Designing a minibinder against the Streptococcus sobrinus protein HxlR

The surface covered by the binder spanned helices, strands and loops of HxlR, a putative helix-turn-helix transcriptional activator from Streptococcus sobrinus. It was rich in lysine and arginine, whose positively charged tips sit on long, partly nonpolar stems, and it also presented tyrosine, valine and proline.

The target sequence was: MVENSCPVKLTLSLISSKWKVLIIHELLSGKKRYGQLERTLSPITKKVLSENLRELETGSLIGRTVYPTKPVKVEYYLTDLGFSLEPILNAMSDWGEAYKRINEG

The binder, 81 residues long, began as: ESLFDDFFEDEEERRRFRRFARLFFKYLEELSGLPYDEDGKEDVLAEVRLTFPDPEEYGPDDERFKEDLRSTVEEVLRRYS

The predicted pose of the binder on its target:
């Protein structure tokens, strides 16, 4: 659990990897299997993908569902907390676009 | 710090991963008896990597690693059965 630091710093600590942001963005459209994430996020390695998924799960931003099928199926999904980041990501995108316009002038 | 720069595999790391993957798929086939499609194999592999986050660090002849990997695959398969 992250202790009493600046709230913005806390948020950054939970999503401070480009891979974490990309994983969250991909899961906004629905549940995904590991292989689907790996293919979409190429050239991410399995090592890096697994590390980022573990960290996001530890932060309660994603979960996974294990289906009792044969063969096994596992899907990753955003928790309600993970979904709540969408407006923040959108605001960051809007700010970046505005910044780009200012620096083009 | 260079954490972002260290997330890409080099050739030796890719070679070690391929060795791990061969052992993993061998044990998956032996212990399950089921034909897995690619996504199924990836799902089980991802669960095994929760135990072995850096399987690439083990040598191909490490008998303790082989035993631990086999046991982990068996445990994962039992968990999902």

All structures and outcomes described here were computed with a structural model, so they are plausible predictions that no measurement has verified. Each variant was made from the best design so far and compared with it. Mutations always refer to the binder. The starting design could not be placed reliably on the target, so the contacts of its residues were unknown.

The first variant, F4T, replaced a phenylalanine in the binder's opening loop with a small polar residue. It was predicted to leave binding about the same and was not kept. T4 formed no lasting contact with the target.

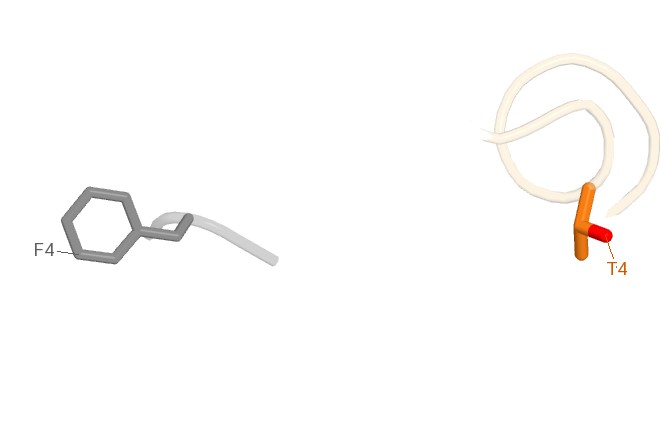
F4T is shown with the old binder laid onto the new pose, the old side chain gray and the new one orange; target residues, blue in close-ups, are too distant to be drawn here. Throughout, dashed lines are the polar contacts of just the one model drawn; the text counts only contacts that most of the models share.

F17M exchanged an aromatic ring in the binder's first helix for a flexible nonpolar chain. Predicted binding hardly changed, the placement remained uncertain, and F17 stayed.

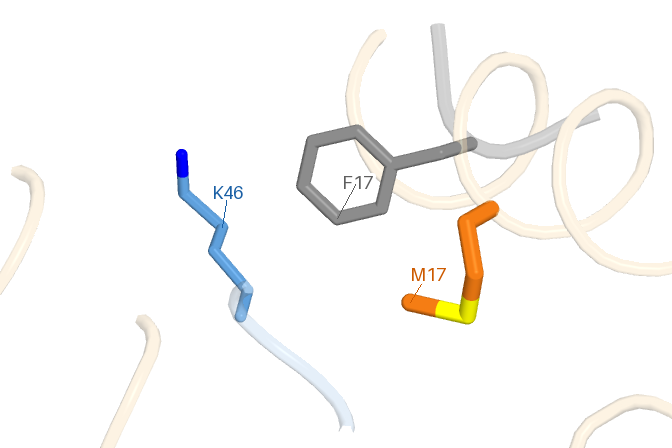
F17M is shown with target K46.

E9D/E47Q shortened an acidic loop residue and removed a negative charge from the binder's second helix. The pair was predicted to impair binding and was dropped. With no reliable pose, the loss could not be traced to either mutation.

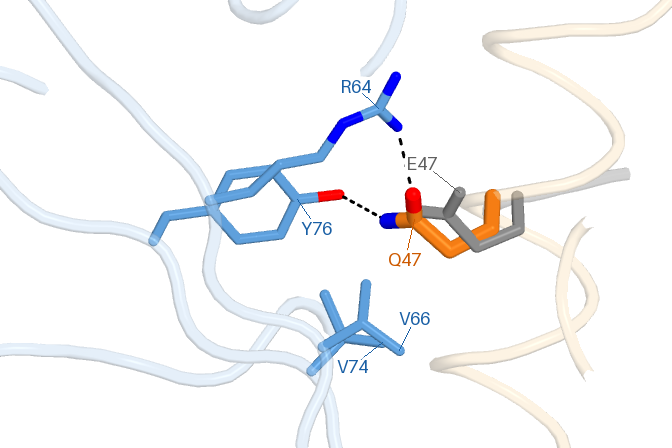
E47Q is shown with target R64, V66, V74 and Y76.

E42W put a bulky tryptophan in place of a glutamate in the second helix. This was predicted to destabilize the complex, and it was discarded. No dependable contacts were available to explain why.

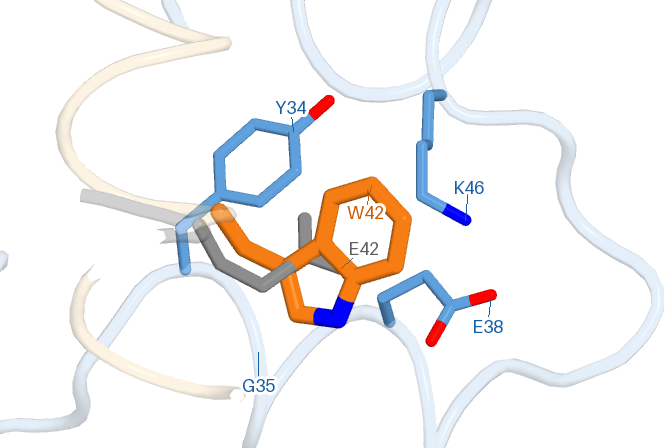
E42W is shown with target Y34, G35, E38 and K46.

One helical turn farther along, A46M lengthened a small side chain. The mutation was predicted to diminish binding and was rejected. The position may have had little room for methionine, although the pose was too uncertain to show this.

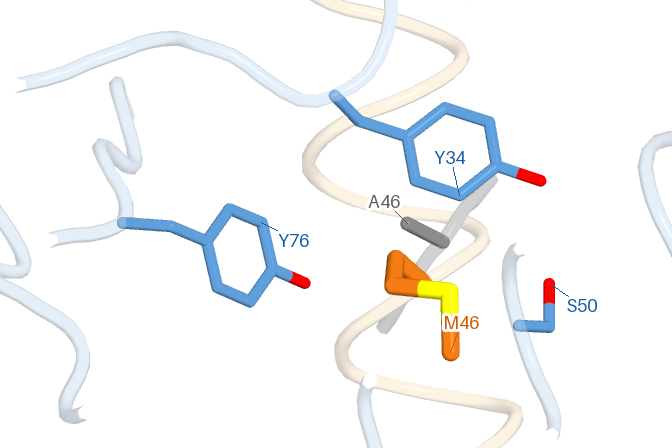
A46M is shown with target Y34, S50 and Y76.

R49W traded a positive charge late in the second helix for a large aromatic group. It was predicted to have little effect on binding and was not adopted. The binder still had no settled position.

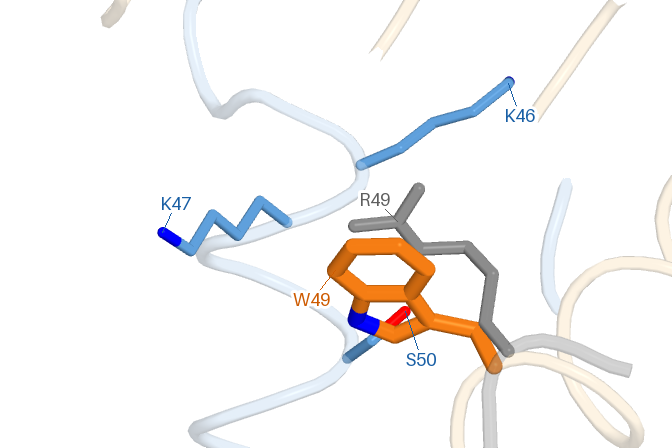
R49W is shown with target K46, K47 and S50.

L34F enlarged a nonpolar residue in the loop between the binder's first two helices. The predicted stability of the complex stayed about level, with the pose still unresolved, and L34 was retained.

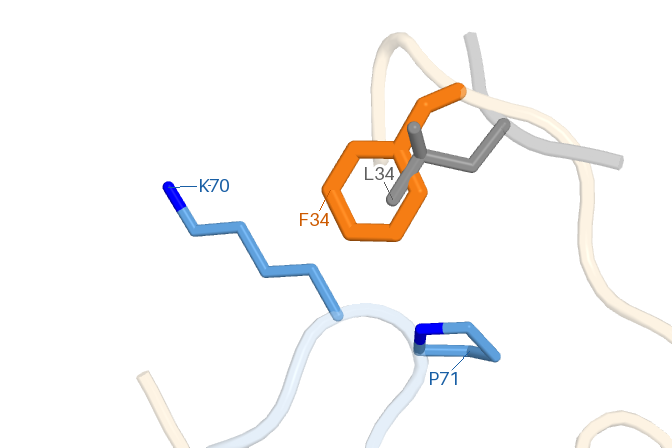
L34F is shown with target K70 and P71.

E47S replaced a glutamate in the second helix with a short, neutral side chain. Binding was predicted to be much as before, so the starting design remained the best design so far. In a binder without a defined pose, this said little about what the glutamate could contribute.

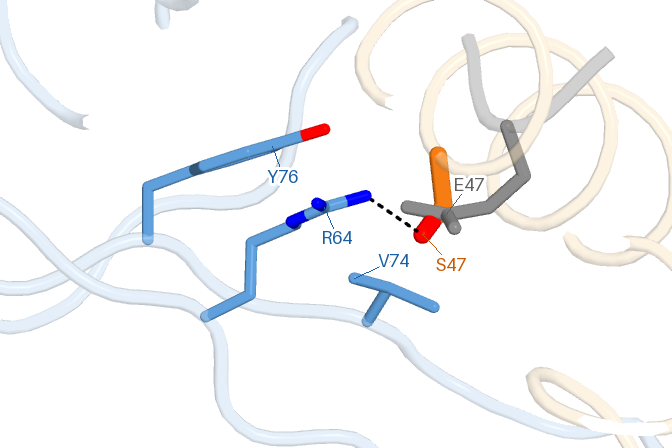
E47S is shown with target R64, V74 and Y76.

G40E/A46M combined a new glutamate early in the second helix with the methionine tried before. The variant was predicted to impair binding and was set aside. Its placement was unreliable, and because A46M had been unfavorable alone, the effect of G40E remained unclear.

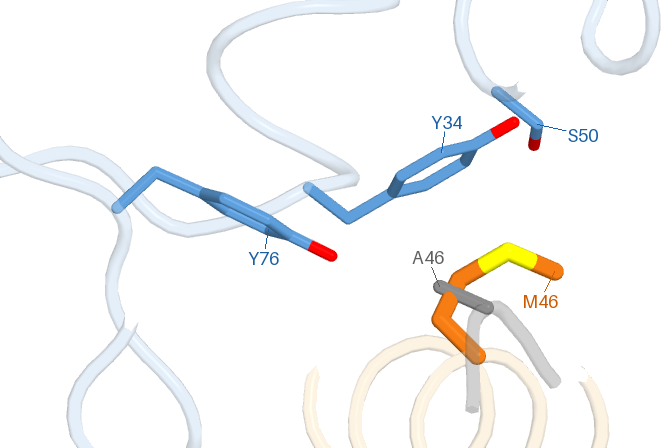
A46M, from G40E/A46M, is shown with target Y34, S50 and Y76.

G40S gave the same glycine position a small hydroxyl-bearing side chain. This mutation was predicted to improve binding, and the variant became the best design so far. The binder now had a defined pose, with S40 resting against target P71. Serine may have helped both by supplying that contact and by restraining the backbone, which glycine leaves unusually flexible.

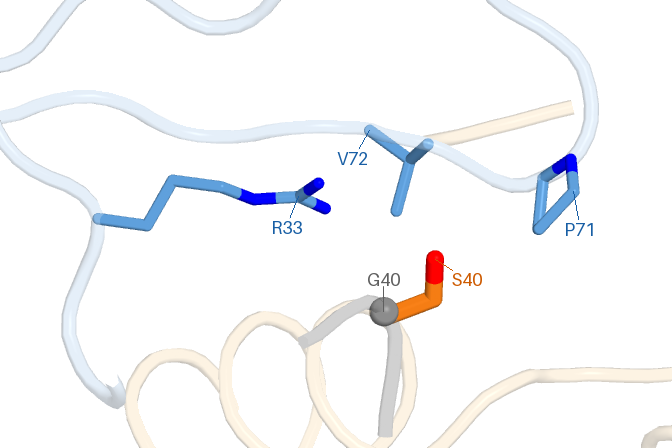
G40S is shown with target R33, P71 and V72.

F4R/Y36K/D43Q/E47D altered two loop residues and two acids in the second helix. Binder F4 had no persistent contact, while Y36 lay against target P71. Binder D43 formed a salt bridge with target R33, touched target V74 and hydrogen-bonded to its backbone, and binder E47 packed and paired its charge with target R64. Together the mutations were predicted to destabilize the complex severely, and none was kept. The binder could no longer be placed with confidence. Removing a ring from proline, neutralizing one acid and shortening another probably disrupted an anchoring patch, although the share of each mutation was unknown.

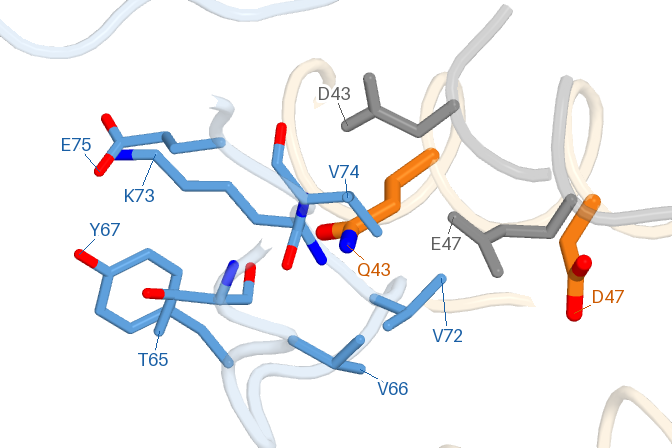
D43Q and E47D are shown with the variant laid onto the earlier design's pose, near target residues including V66, V72, K73 and V74.

E11P introduced proline into the first helix, at a residue with no sustained target contact. It was predicted to diminish binding and was dropped. P11 also stayed clear of the target, while binder L45 gained a contact with target K46. These contacts did not explain the loss, but proline, which lacks a backbone amide hydrogen, may have disturbed the helix.

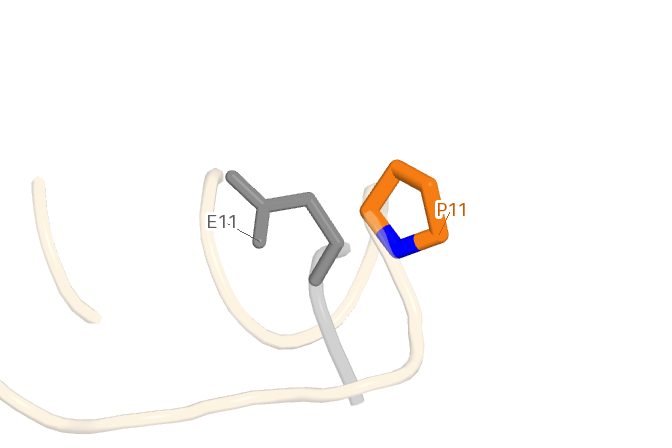
E11P is shown with the old binder laid onto the new pose and no target residue near enough to draw.

L45Y replaced a leucine in the second helix that had no regular partner on the target. The change was predicted to boost binding and was carried forward with G40S. Y45 packed against target Y34 and K46, and the pose shifted, bringing binder F7 onto target W19 and P43 and binder E13 onto target K47. The longer aromatic side chain probably reached a surface that leucine could not hold, where a tyrosine ring and a lysine stem both offered nonpolar packing.

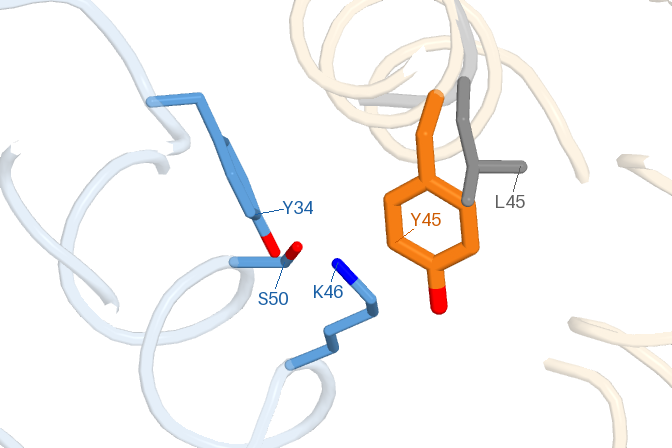
L45Y is shown with target Y34, K46 and S50.

R49H changed an arginine that leaned on target S50 and made a backbone hydrogen bond to target R54, whose positive charge lay close to its own. Histidine was predicted to impair binding, so arginine stayed. H49 preserved the packing and the hydrogen bond without the close pairing of like charges. Elsewhere, binder F17 gained target K46 and binder F7 lost target P43. Easing an apparent repulsion was evidently not enough, and the local contacts gave no clear cause for the loss.

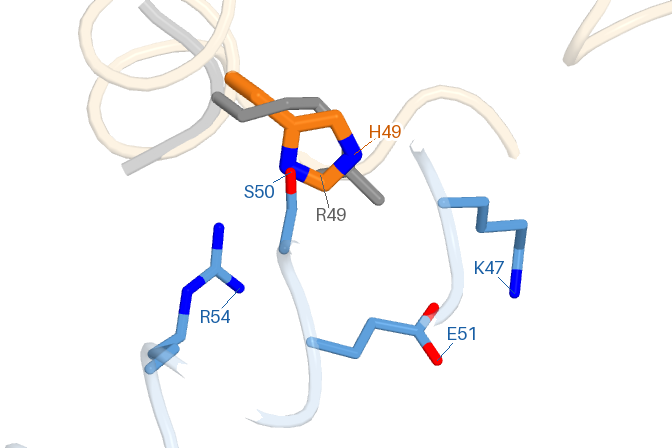
R49H is shown with target K47, S50, E51 and R54.

F8Y/A46G added a hydroxyl to a loop phenylalanine that only grazed target T45, and removed a methyl group in the second helix that rested on target Y34. The pair was predicted to stabilize the complex and joined the best design so far. Y8 packed against target T45 and K47, while G46 merely brushed target Y34. Binder E42 gained contact with that tyrosine, and binder R49 lost both its hydrogen bond and its close charge approach to target R54. Better loop packing or extra room beside the helix could have been responsible, but neither mutation was tested alone.

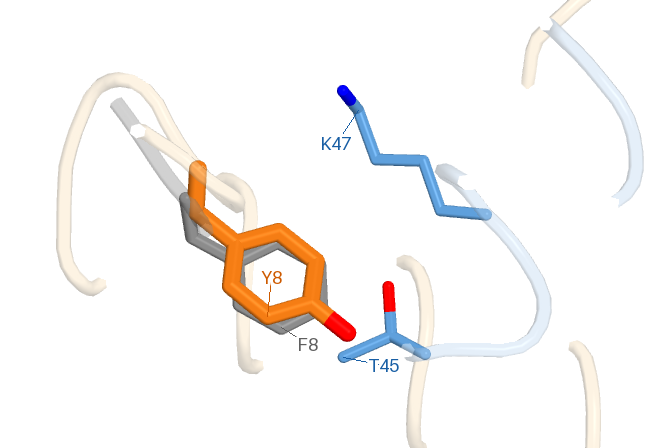
F8Y is shown with target T45 and K47.

R49L placed a branched nonpolar residue where arginine now touched only target S50. The variant was predicted to diminish binding and was not retained. L49 packed against target K46 and S50 and made the backbone hydrogen bond to target R54. Binder E47 gained packing with target R64, and binder E56 a salt bridge with target K47. However, binder F7, E13 and F25 lost their respective contacts with target V48, K47 and K46, which may have outweighed the gains.

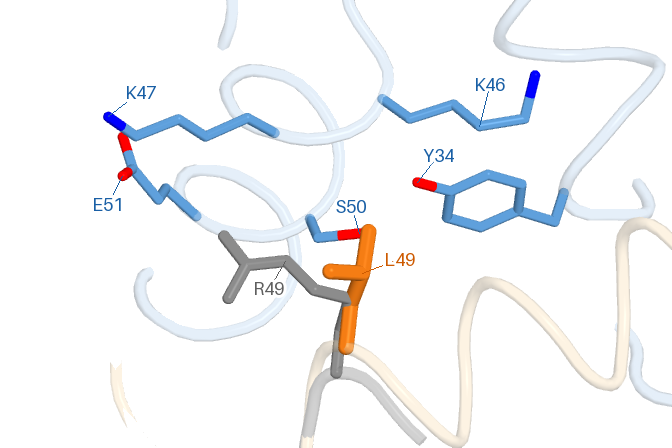
R49L is shown with target Y34, K46, K47, S50 and E51.

F7D/E42L/L50M/D62S changed two loop positions and two in the second helix. Binder F7 lay against target W19, P43, I44, T45 and V48, with a backbone hydrogen bond to target K47. Binder E42 touched target Y34 and G35 and formed a salt bridge with target K46, but sat near the like charge of target E38. Binder L50 touched target R64, and binder D62 had no stable partner. The combination was predicted to improve binding, and all four mutations were carried forward.

Neither D7 nor S62 held a target contact. L42 kept the packing on target Y34 and G35, and M50 reached target L53 and R54 as well as R64. Binder E47 gained packing with target R64, while binder D39 lost its packing with target R33. Methionine's longer reach and the removal of an acid beside target E38 plausibly offset the lost interactions, though no single mutation could be credited. The extensive contacts of binder F7 appeared dispensable in this combination.

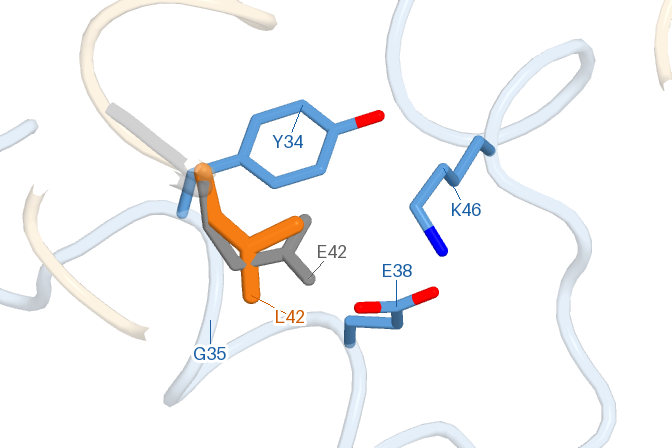
E42L is shown with target Y34, G35, E38 and K46.

R49L was then tried in this new background, where the arginine touched target S50 and again made a backbone hydrogen bond to target R54. It was predicted to destabilize the complex and was rejected. Leucine preserved both interactions. Binder F17 gained target K46 and binder M50 gained target E57, but binder Y8 lost target K47. Both leucine variants thus gave up a contact with that lysine, suggesting that position 49 influenced how the binder's N-terminal region was seated.

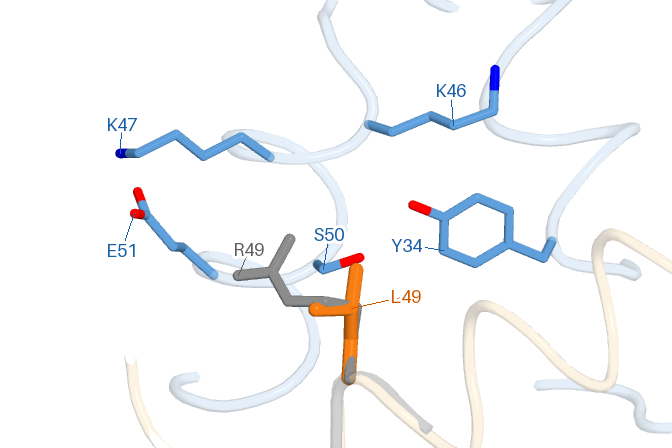
R49L is shown in this background with target Y34, K46, K47, S50 and E51.

D7Y/G46A/R49E/Y80F involved the opening loop and the second and third helices. Binder D7 had no consistent contact, G46 lightly touched target Y34 and Y76, R49 engaged target S50 and R54, and Y80 rested on target V66 and V72. The set was predicted to impair binding and was discarded. Y7 found no partner, A46 packed against target Y34, and F80 added target V74. E49 hydrogen-bonded to target S50 but lost the backbone bond to target R54. Binder D39 regained target R33, and binder S40 bonded to the backbone of target V72, while binder Y8, L42 and E47 lost packing with target K47, G35 and R64, respectively. Those losses may have dominated, but the responsible mutation could not be identified.

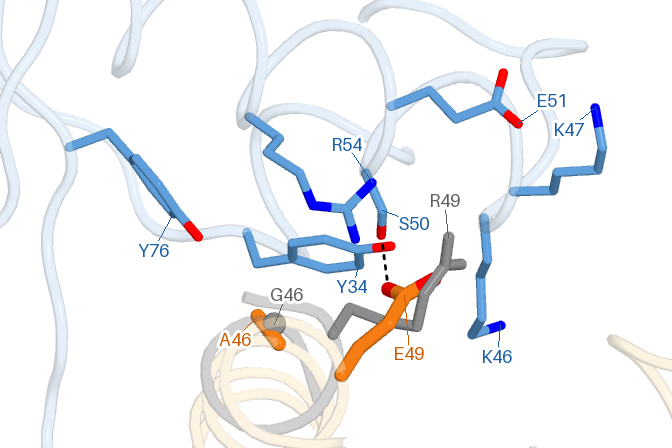
R49E and G46A are shown with target residues including Y34, S50, R54 and Y76.

The best design overall carried F7D/F8Y/G40S/E42L/L45Y/A46G/L50M/D62S. These mutations together were predicted to boost binding greatly over the starting design, and the interface was modelled with confidence.

Its sequence was: ESLFDDDYEDEEERRRFRRFARLFFKYLEELSGLPYDEDSKLDVYGEVRMTFPDPEEYGPDSERFKEDLRSTVEEVLRRYS

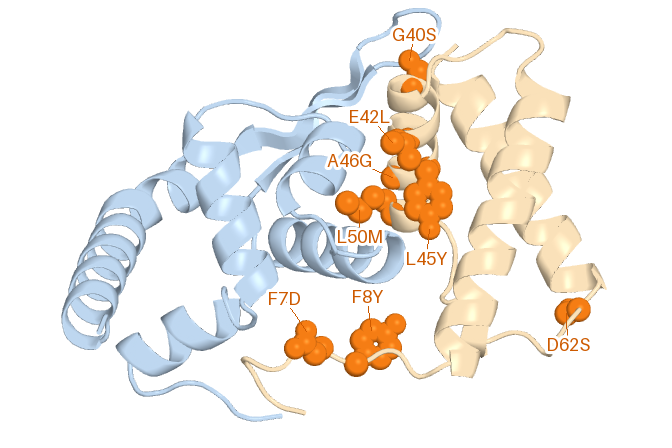
The whole final complex is shown with the target pale blue, the binder pale orange and the side chains that differ from the start as orange spheres.

The predictions favored a binder whose second helix carried most of the interface, with acids facing the target's arginines. Binder D39, D43 and E47 formed salt bridges with target R39, R33 and R64, respectively. The clearest individual gains came from a small polar serine at binder position 40, which touched target P71 and in the final design hydrogen-bonded to target R33, and from a tyrosine at position 45 against target Y34 and K46.

Other preferences were supported only in combination: leucine at binder position 42 over target Y34 and G35, glycine at 46, a flexible methionine at 50 against target L53, R54 and R64, and tyrosine at 8 beside target K47. Around these, binder E13, F17 and F25 covered target K47 and K46, binder Y36 and Y80 laid aromatic rings on the target's proline and valine patch, and the backbone of binder F52 bonded to target R54.

The predictions disfavored proline at binder position 11 and, in the uncertain starting pose, tryptophan at 42 or methionine at 46. Once the pose was defined, they favored keeping arginine at 49 over histidine or leucine, despite the target's positive surface. Above all, they favored preserving binder Y36, D43 and E47 as a group, since the variant that altered them together suffered the largest predicted loss of binding.